The starting design is a 64-residue helical minibinder that lays its second and third helices against ribonuclease VapC1 from Aquifex aeolicus.

Target: MNSEKVFVDGNVIVDIFDERRVNHKYSVQAIRILLANKFDLLTSSDLITTVYYVLSKIDKKKALSDIKEVVNILEIIPFGKAEVEKAIELMEGDKNFKDLEDTLQYVLAKKEGCKLILSNDKSFYSPDIEVLTTEEFCERWNTL

Starting design: MSEETKELIDEIEELLDELEKYVSPKRIQQLRAIFRLSKNNPDGGLKVIVEILREELKEAKEKQ

A model of the two together, with the target as the first chain:
């Protein structure tokens, strides 16, 4: 069975809990596929508060319940000074890393050995870990 | 709610209760989360969940 790790970006998490988002259905399907096939799903502690902020604009009580579900199905990667310093170093040395938040997510995904990053932000840069949108993931997996 | 949907929900709950005897606490949490996500998005997702749970139970029993 798969013990491979997949990093899940905040926009995919928001997709799952907001039925109005264009990628909602693909993001639910992608997470369902990954959980059924026993992948380890990870996200960063930084993204948890961002996701809560976004969802709470819609329904504050529901947003907390949604975060509880996130903690049930994803592992939360802590980070500190070393990871922030690495993200800064990457941005200084490689102009393709244009966004500190995305770069930090890349650093965390790499540190944990993730084989895939799921993100619906088409500007998410990774030089080595594959990045797929949830639609692209579902299309590749097309046997559900 | 249709009779078919009620039957699927009942079967899923029975499968989850049985699986709880065989799989880790973390795994049963994940499987129950899959059900909750599919229940909120009912466009055929319940049948998929039944098949996933049946296969996982079969696998769990074979490894015991």
């Amino acid at each position: 069975m798969n013990s491979e790790k997949v990093f899940v970006d905040g926009n995919v998490i928001v997709d799952i809990f907001d039925e109005r988002r264009v990628n909602h259905k693909y993001s639910v399907q992608a997470i369902r596929i990954l959980l059924a096939n026993k992948f380890d799903l990870l996200t960063s502690s930084d993204l948890i508060t961002t996701v809560y902020y976004v969802l709470s604009k819609i329904d504050k009580k529901k947003a907390l319940s949604d975060i509880k579900e996130v903690v049930n199905i994803l592992e939360i990667i802590p980070f500190g000074k070393a990871e922030v310093e690495k993200a800064i170093e990457l941005m200084e040395g490689d102009k393709n890393f244009k966004d500190l938040e995305d770069t930090l997510q890349y650093v965390l995904a790499k540190k944990e050995g993730c084989k895939l990053i799921l993100s619906n932000d088409k500007s998410f840069y990774s030089p080595d870990i594959e990045v797929l949108t949830t639609e692209e993931f579902c299309e590749r997996w097309n046997t559900l | 709610m249709s009779e078919e949907t009620k039957e699927l929900i009942d079967e899923i709950e029975e499968l989850l209760d049985e699986l709880e005897k065989y799989v880790s606490p973390k795994r049963i949490q994940q499987l129950r989360a899959i059900f909750r996500l599919s229940k909120n998005n009912p466009d055929g997702g319940l049948k998929v969940i039944v098949e996933i749970l049946r296969e996982e139970l079969k696998e769990a029993k074979e490894k015991q």

Binder Gln30, Ala33 and Ile34 cover a hydrophobic patch around target Leu35 and Ile73, with salt bridges at the rim. All structures and binding effects here are computed, not measured. Below, residues belong to the binder unless marked as the target's.

## Design 1

Q: Arg27 (helix 2) hydrogen-bonds to target Leu35's backbone and rests on target Lys38, which Glu56 (helix 3) grazes. Does Arg27Phe/Glu56Met bind better or worse than the start?

A: Far worse; predicted binding drops, and no reliable pose emerges. Phenylalanine cannot replace arginine's hydrogen bond, a plausible cause.

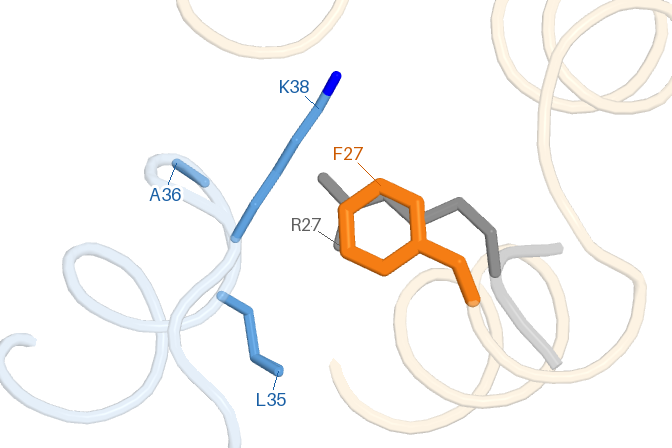
Arg27Phe (old side chain gray, new orange) beside target Leu35, Ala36 and Lys38 (blue). Each close-up shows one of several predicted models, with close polar atoms joined by dashes; a bond that most other predictions lack is treated as absent in the text.

## Design 2

Q: In helix 2, Gln30 touches target Leu35, and Ala33 target Ile73. Would Gln30Glu/Ala33Phe disrupt binding?

A: No, it enhances predicted binding and becomes the running best. Glu30 contacts both residues, while Phe33 reaches target Ile16, Phe17, Leu35, Glu69 and Ile73. Filling this largely hydrophobic pocket probably outweighs the polar contacts lost at the rim.

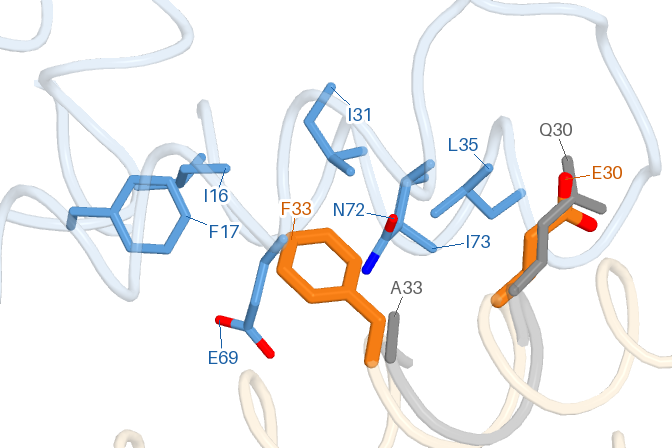
Gln30Glu/Ala33Phe among target Ile16, Phe17, Leu35 and Ile73.

## Design 3

Q: Glu30 lies against target Leu35 and Ile73; Gly44 (helix 3) has no lasting contact. Would Glu30Ile/Gly44Glu make binding worse or better?

A: Better, as modelled, so both edits stay. Ile30 keeps the same nonpolar neighbours and likely suits them better than a carboxylate. Lys26 gains a hydrogen bond to target Asn72's backbone; Glu44 finds no partner.

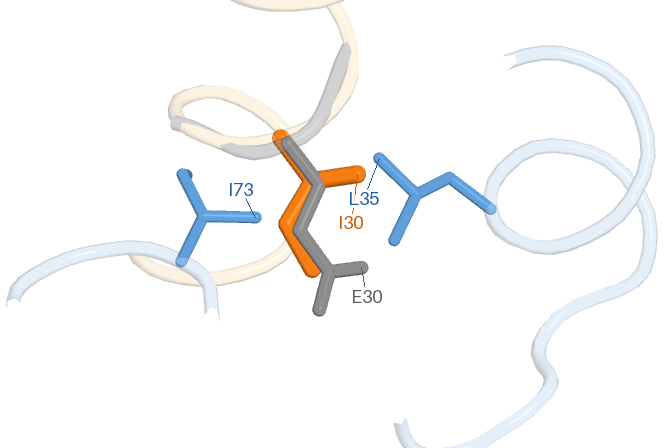
Glu30Ile beside target Leu35 and Ile73.

## Design 4

Q: Arg36 (helix 2) pairs with target Glu69, and Ile52 (helix 3) touches target Ala36. Does Arg36Thr/Ile52Tyr bind better or worse than the running best?

A: Worse; predicted binding drops. Thr36 loses the salt bridge, and Tyr52 still meets only target Ala36, so its larger ring may offer little in return.

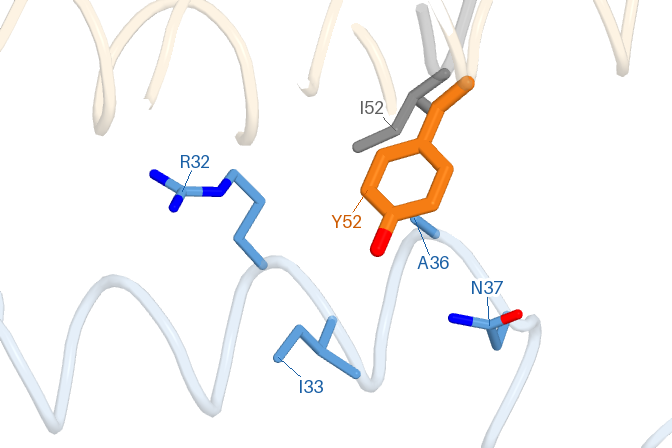
Ile52Tyr near target Arg32, Ile33 and Ala36.

## Design 5

Q: Ile34 (helix 2) contacts target Arg32 and Leu35; Gly45 and Val48 (helix 3) skim that arginine. Would Ile34Ala/Gly45Gln/Val48Trp disrupt binding?

A: No, modelled binding improves, and all three carry forward. Ala34 and Phe35 hydrogen-bond through their backbones to target Arg32, Gln45 bonds to target Gln29 and Arg32, and Trp48 covers target Arg32 and Ile33. Alanine may make room for the arginine while tryptophan shelters it, though their contributions cannot be separated.

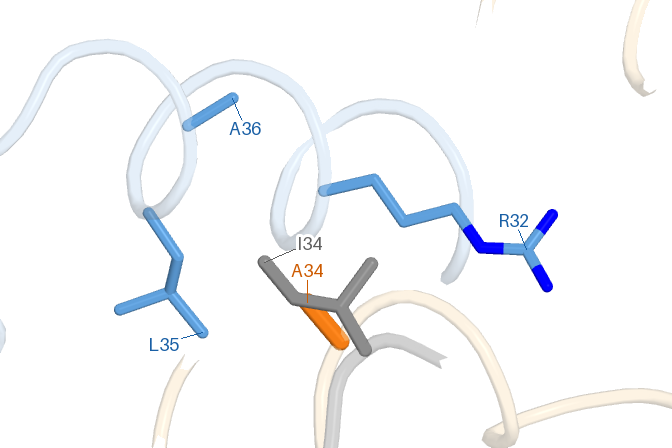
Ile34Ala beside target Arg32, Leu35 and Ala36.

## Design 6

Q: Loop residue Ser38 brushes target Glu19, His24, Val28 and Arg32; Ile49 (helix 3) grazes that arginine. Would Ser38Asn/Ile49Trp weaken or strengthen binding?

A: It weakens predicted binding. Asn38 makes only glancing contacts, and Trp49 leans on target Arg32, perhaps displacing it, since Phe35 loses its hold there.

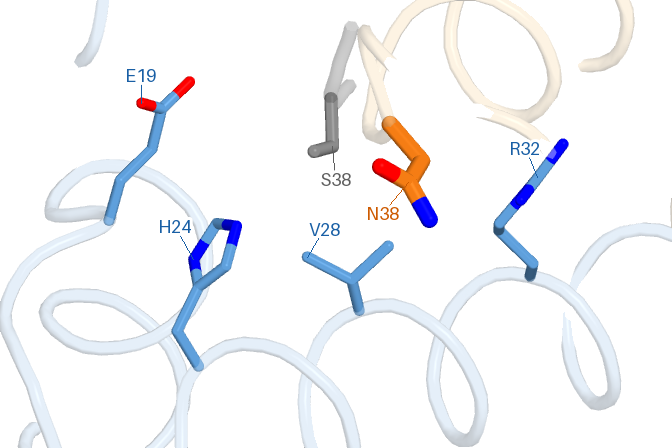
Ser38Asn near target Glu19, His24, Val28 and Arg32.

## Design 7

Q: Phe35 (helix 2) holds target Arg32 by packing and a backbone hydrogen bond; Gln45 bonds to target Gln29 and Arg32. Does Phe35Tyr/Gln45Ala bind better or worse?

A: Far worse; computed binding falls. Tyr35 loses contact, Ala45 cannot make glutamine's hydrogen bonds, and Ala34 releases target Arg32 and Leu35. The network around the arginine appears to unravel.

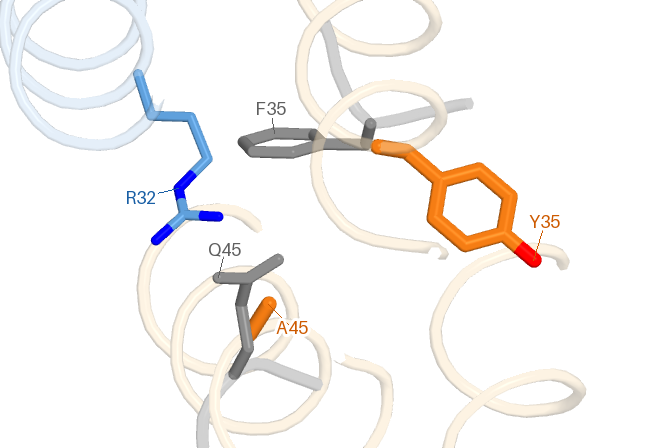
Phe35Tyr/Gln45Ala near target Arg32, with the old binder laid onto the new pose.

## Design 8

Q: Trp48 covers target Arg32 and Ile33, while Ile49 skims the arginine. Would Trp48Val/Ile49Glu disrupt binding?

A: Yes, predicted binding is severely disrupted. Glu49 forms a salt bridge with target Arg32, but Val48 falls short of the target and Ala34 loses the arginine. Charge pairing here seems a poor substitute for enclosing it.

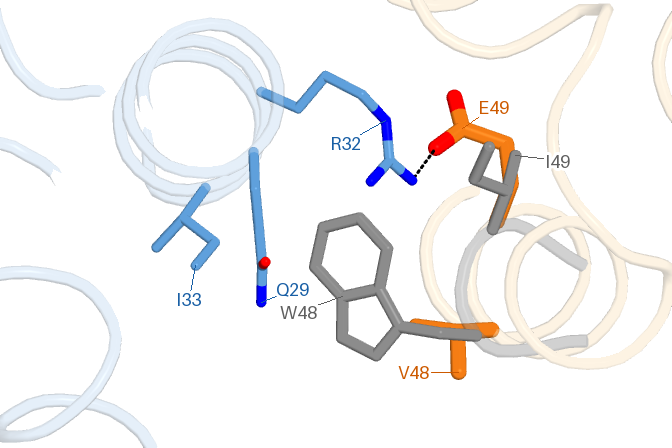
Trp48Val/Ile49Glu near target Gln29, Arg32 and Ile33.

## Design 9

Q: In helix 2, Lys26 bonds to the backbone of target Asn72, and Arg27 to that of target Leu35 and Ala36. Would Lys26Asn/Arg27Gln make binding worse or better?

A: Far worse in the prediction, with no dependable placement. Shorter, neutral side chains probably cannot reach those carbonyls as well.

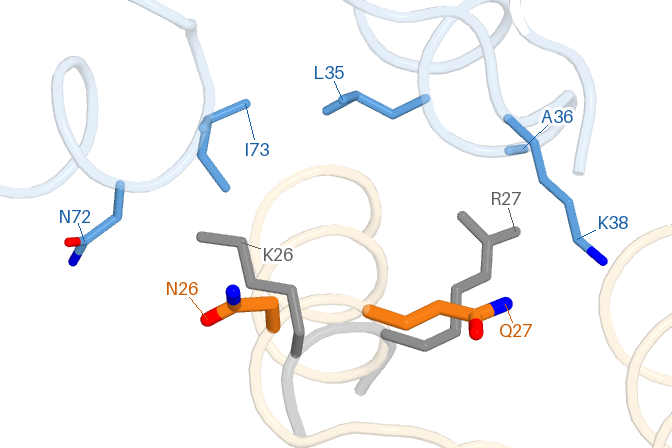
Lys26Asn/Arg27Gln near target Leu35, Ala36, Lys38 and Asn72.

## Design 10

Q: Ala34 contacts target Leu35 and, like loop residue Asn41, hydrogen-bonds to target Arg32; neighbouring Asn40 has no steady partner. Does Ala34Ile/Asn40Ser/Asn41Leu bind better or worse?

A: Worse; modelled binding declines. Ile34 adds contact with target Ala36, Leu41 rests on target Arg32, and Ser40 stays free. Positions 34, 35 and 41 lose their hydrogen bonds to the arginine, which nonpolar contact apparently cannot replace.

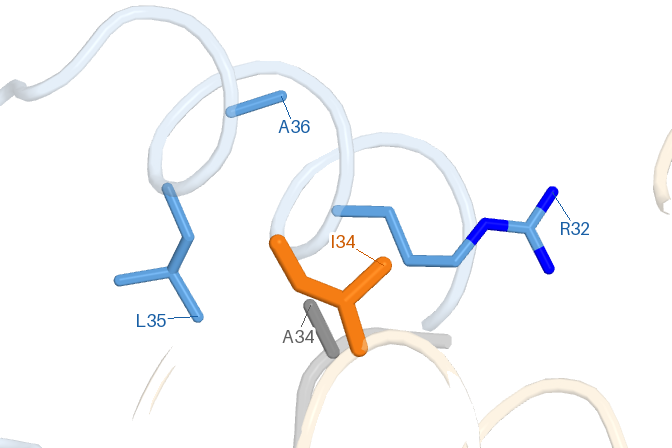
Ala34Ile beside target Arg32, Leu35 and Ala36.

## Design 11

Q: Arg36 now only grazes target Arg32, and Ser38 brushes target Glu19, His24, Val28 and Arg32. Would Arg36His/Ser38Asp disrupt binding?

A: No, it enhances predicted binding and becomes the running best. Asp38 forms a salt bridge with target Lys25, hydrogen-bonds to target His24 and touches target Val28. These gains plausibly outweigh repulsion from target Glu19 and Gln45's lost bond to target Arg32. His36 makes no lasting contact.

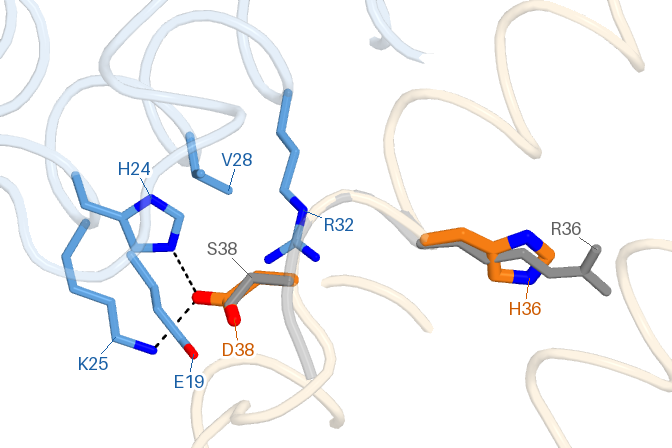
Arg36His/Ser38Asp near target Glu19, His24, Lys25 and Val28.

## Design 12

Q: Lys26 bonds to target Asn72's backbone, and Asp38 engages target His24, Lys25 and Val28. Would Lys26Val/Asp38Tyr hurt or help binding?

A: It hurts predicted binding greatly. The binder adopts a different pose, with Val26 unengaged and Tyr38 against target Val14, Asp18, Arg21 and Val54. Losing polar anchors at both ends of helix 2 may explain the shift.

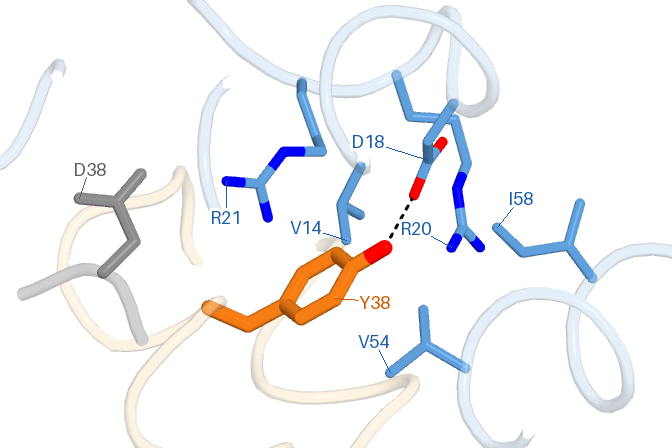
Asp38Tyr near target Val14, Asp18, Arg21 and Val54, with the old binder laid onto the new pose.

## Design 13

Q: Ala34 and Asn41 bond to target Arg32; Leu37 (helix 2) nestles against target Ile16, Val28 and Ile31. Does Ala34Ile/Leu37Ile/Asn41Leu bind better or worse?

A: Far worse; expected binding drops. Ile34 keeps its backbone bond, but Leu41 only packs against target Arg32, and Ile37 trades target Ile31 for that arginine. The loss exceeds that of Design 10, which shares two edits, suggesting that β-branching fits position 37 poorly.

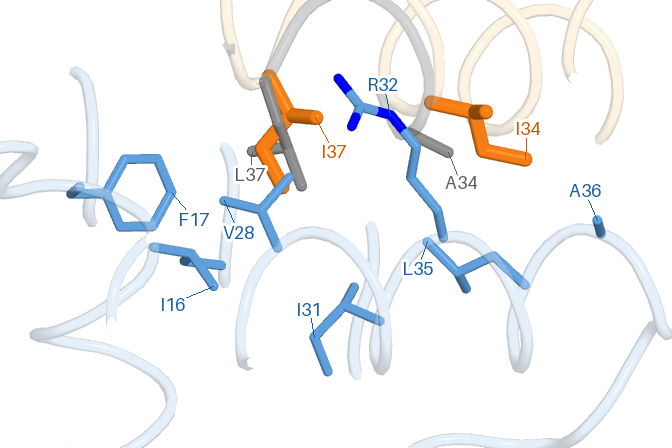
Ala34Ile/Leu37Ile among target Ile16, Val28, Ile31 and Arg32.

## Design 14

Q: Asp38 holds target His24 and Lys25, while Glu56 skims target Lys38. Would Asp38Tyr/Glu56Asp disrupt binding?

A: Yes, severely in the model, which finds no convincing pose. Glu56Asp is conservative and peripheral, so replacing the loop's carboxylate with a bulky ring is the likelier cause.

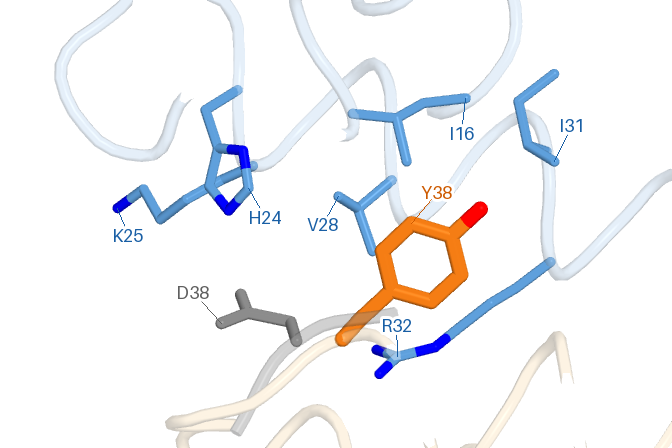
Asp38Tyr near target His24, Lys25 and Val28.

## Design 15

Q: Asn40 now hydrogen-bonds to target Glu19 and, through its backbone, target Lys25; Ile49 grazes target Arg32. Would Asn40Tyr/Ile49Asp make binding worse or better?

A: Far worse, as computed. Tyr40 hardly reaches target Glu19, while Asp49 and Asp38 both pair with target Arg32, which leaves Ala34. As in Design 8, an acid at 49 may draw the arginine out of place.

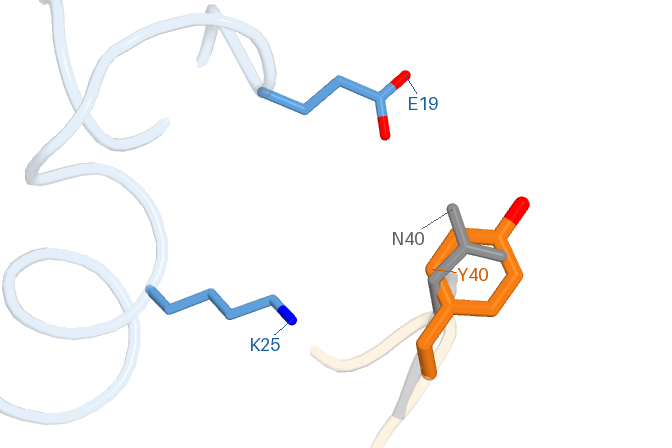
Asn40Tyr near target Glu19 and Lys25.

## Design 16

Q: Asp38 engages target His24, Lys25 and Val28, and Trp48 covers target Arg32 and Ile33. Does Asp38His/Trp48Val bind better or worse?

A: Far worse; predicted binding falls and the pose is uncertain. Removing both the negative charge and the broad ring probably costs two supports at once.

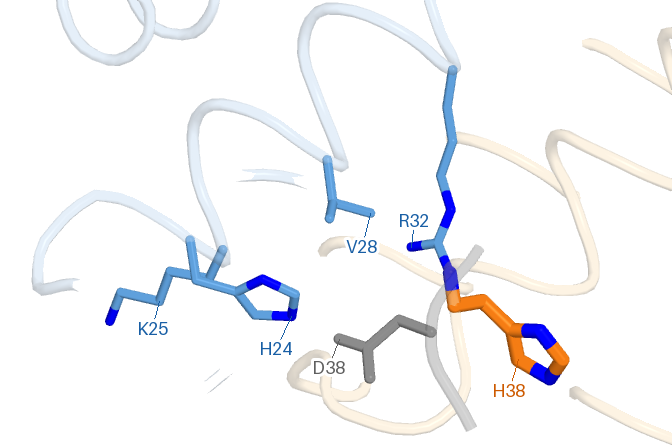
Asp38His near target His24, Lys25, Val28 and Arg32.

## What the target wants

The best overall is Design 11, predicted to bind far better than the start: MSEETKELIDEIEELLDELEKYVSPKRIQILRFAFHLDKNNPDEQLKWIVEILREELKEAKEKQ

It carries Gln30Ile/Ala33Phe/Ile34Ala/Arg36His/Ser38Asp/Gly44Glu/Gly45Gln/Val48Trp.

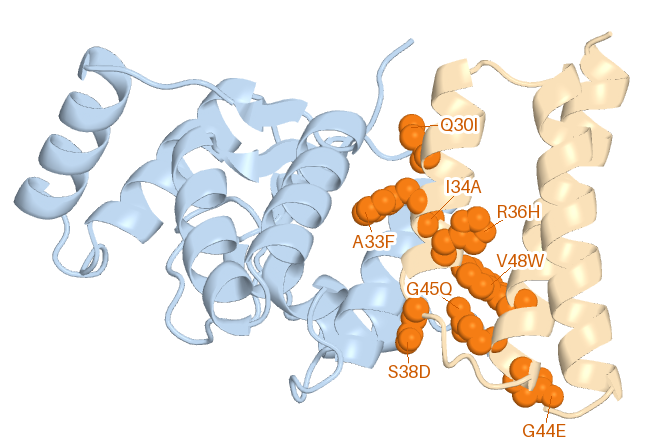
The final complex, with the target pale blue, the binder pale orange and side chains changed from the start as orange spheres.

The predictions favor a hydrophobic face on helix 2: Ile30 and Phe33 over target Leu35 and Ile73, and Leu37 against target Ile16, Val28 and Ile31. Around target Arg32, they favor small Ala34, aromatic Phe35 and Trp48, and polar Asn41, with Gln45 reaching target Gln29. Long, basic Lys26 and Arg27 hold the target's backbone at one end; Asp38 and Asn40 meet target Glu19, His24 and Lys25 at the other.

Because edits come in groups, individual roles remain inferences. Still, the predictions argue against removing those end anchors, placing rings at 38, restoring bulk at 34, shrinking 48, or putting an acid or tryptophan at 49.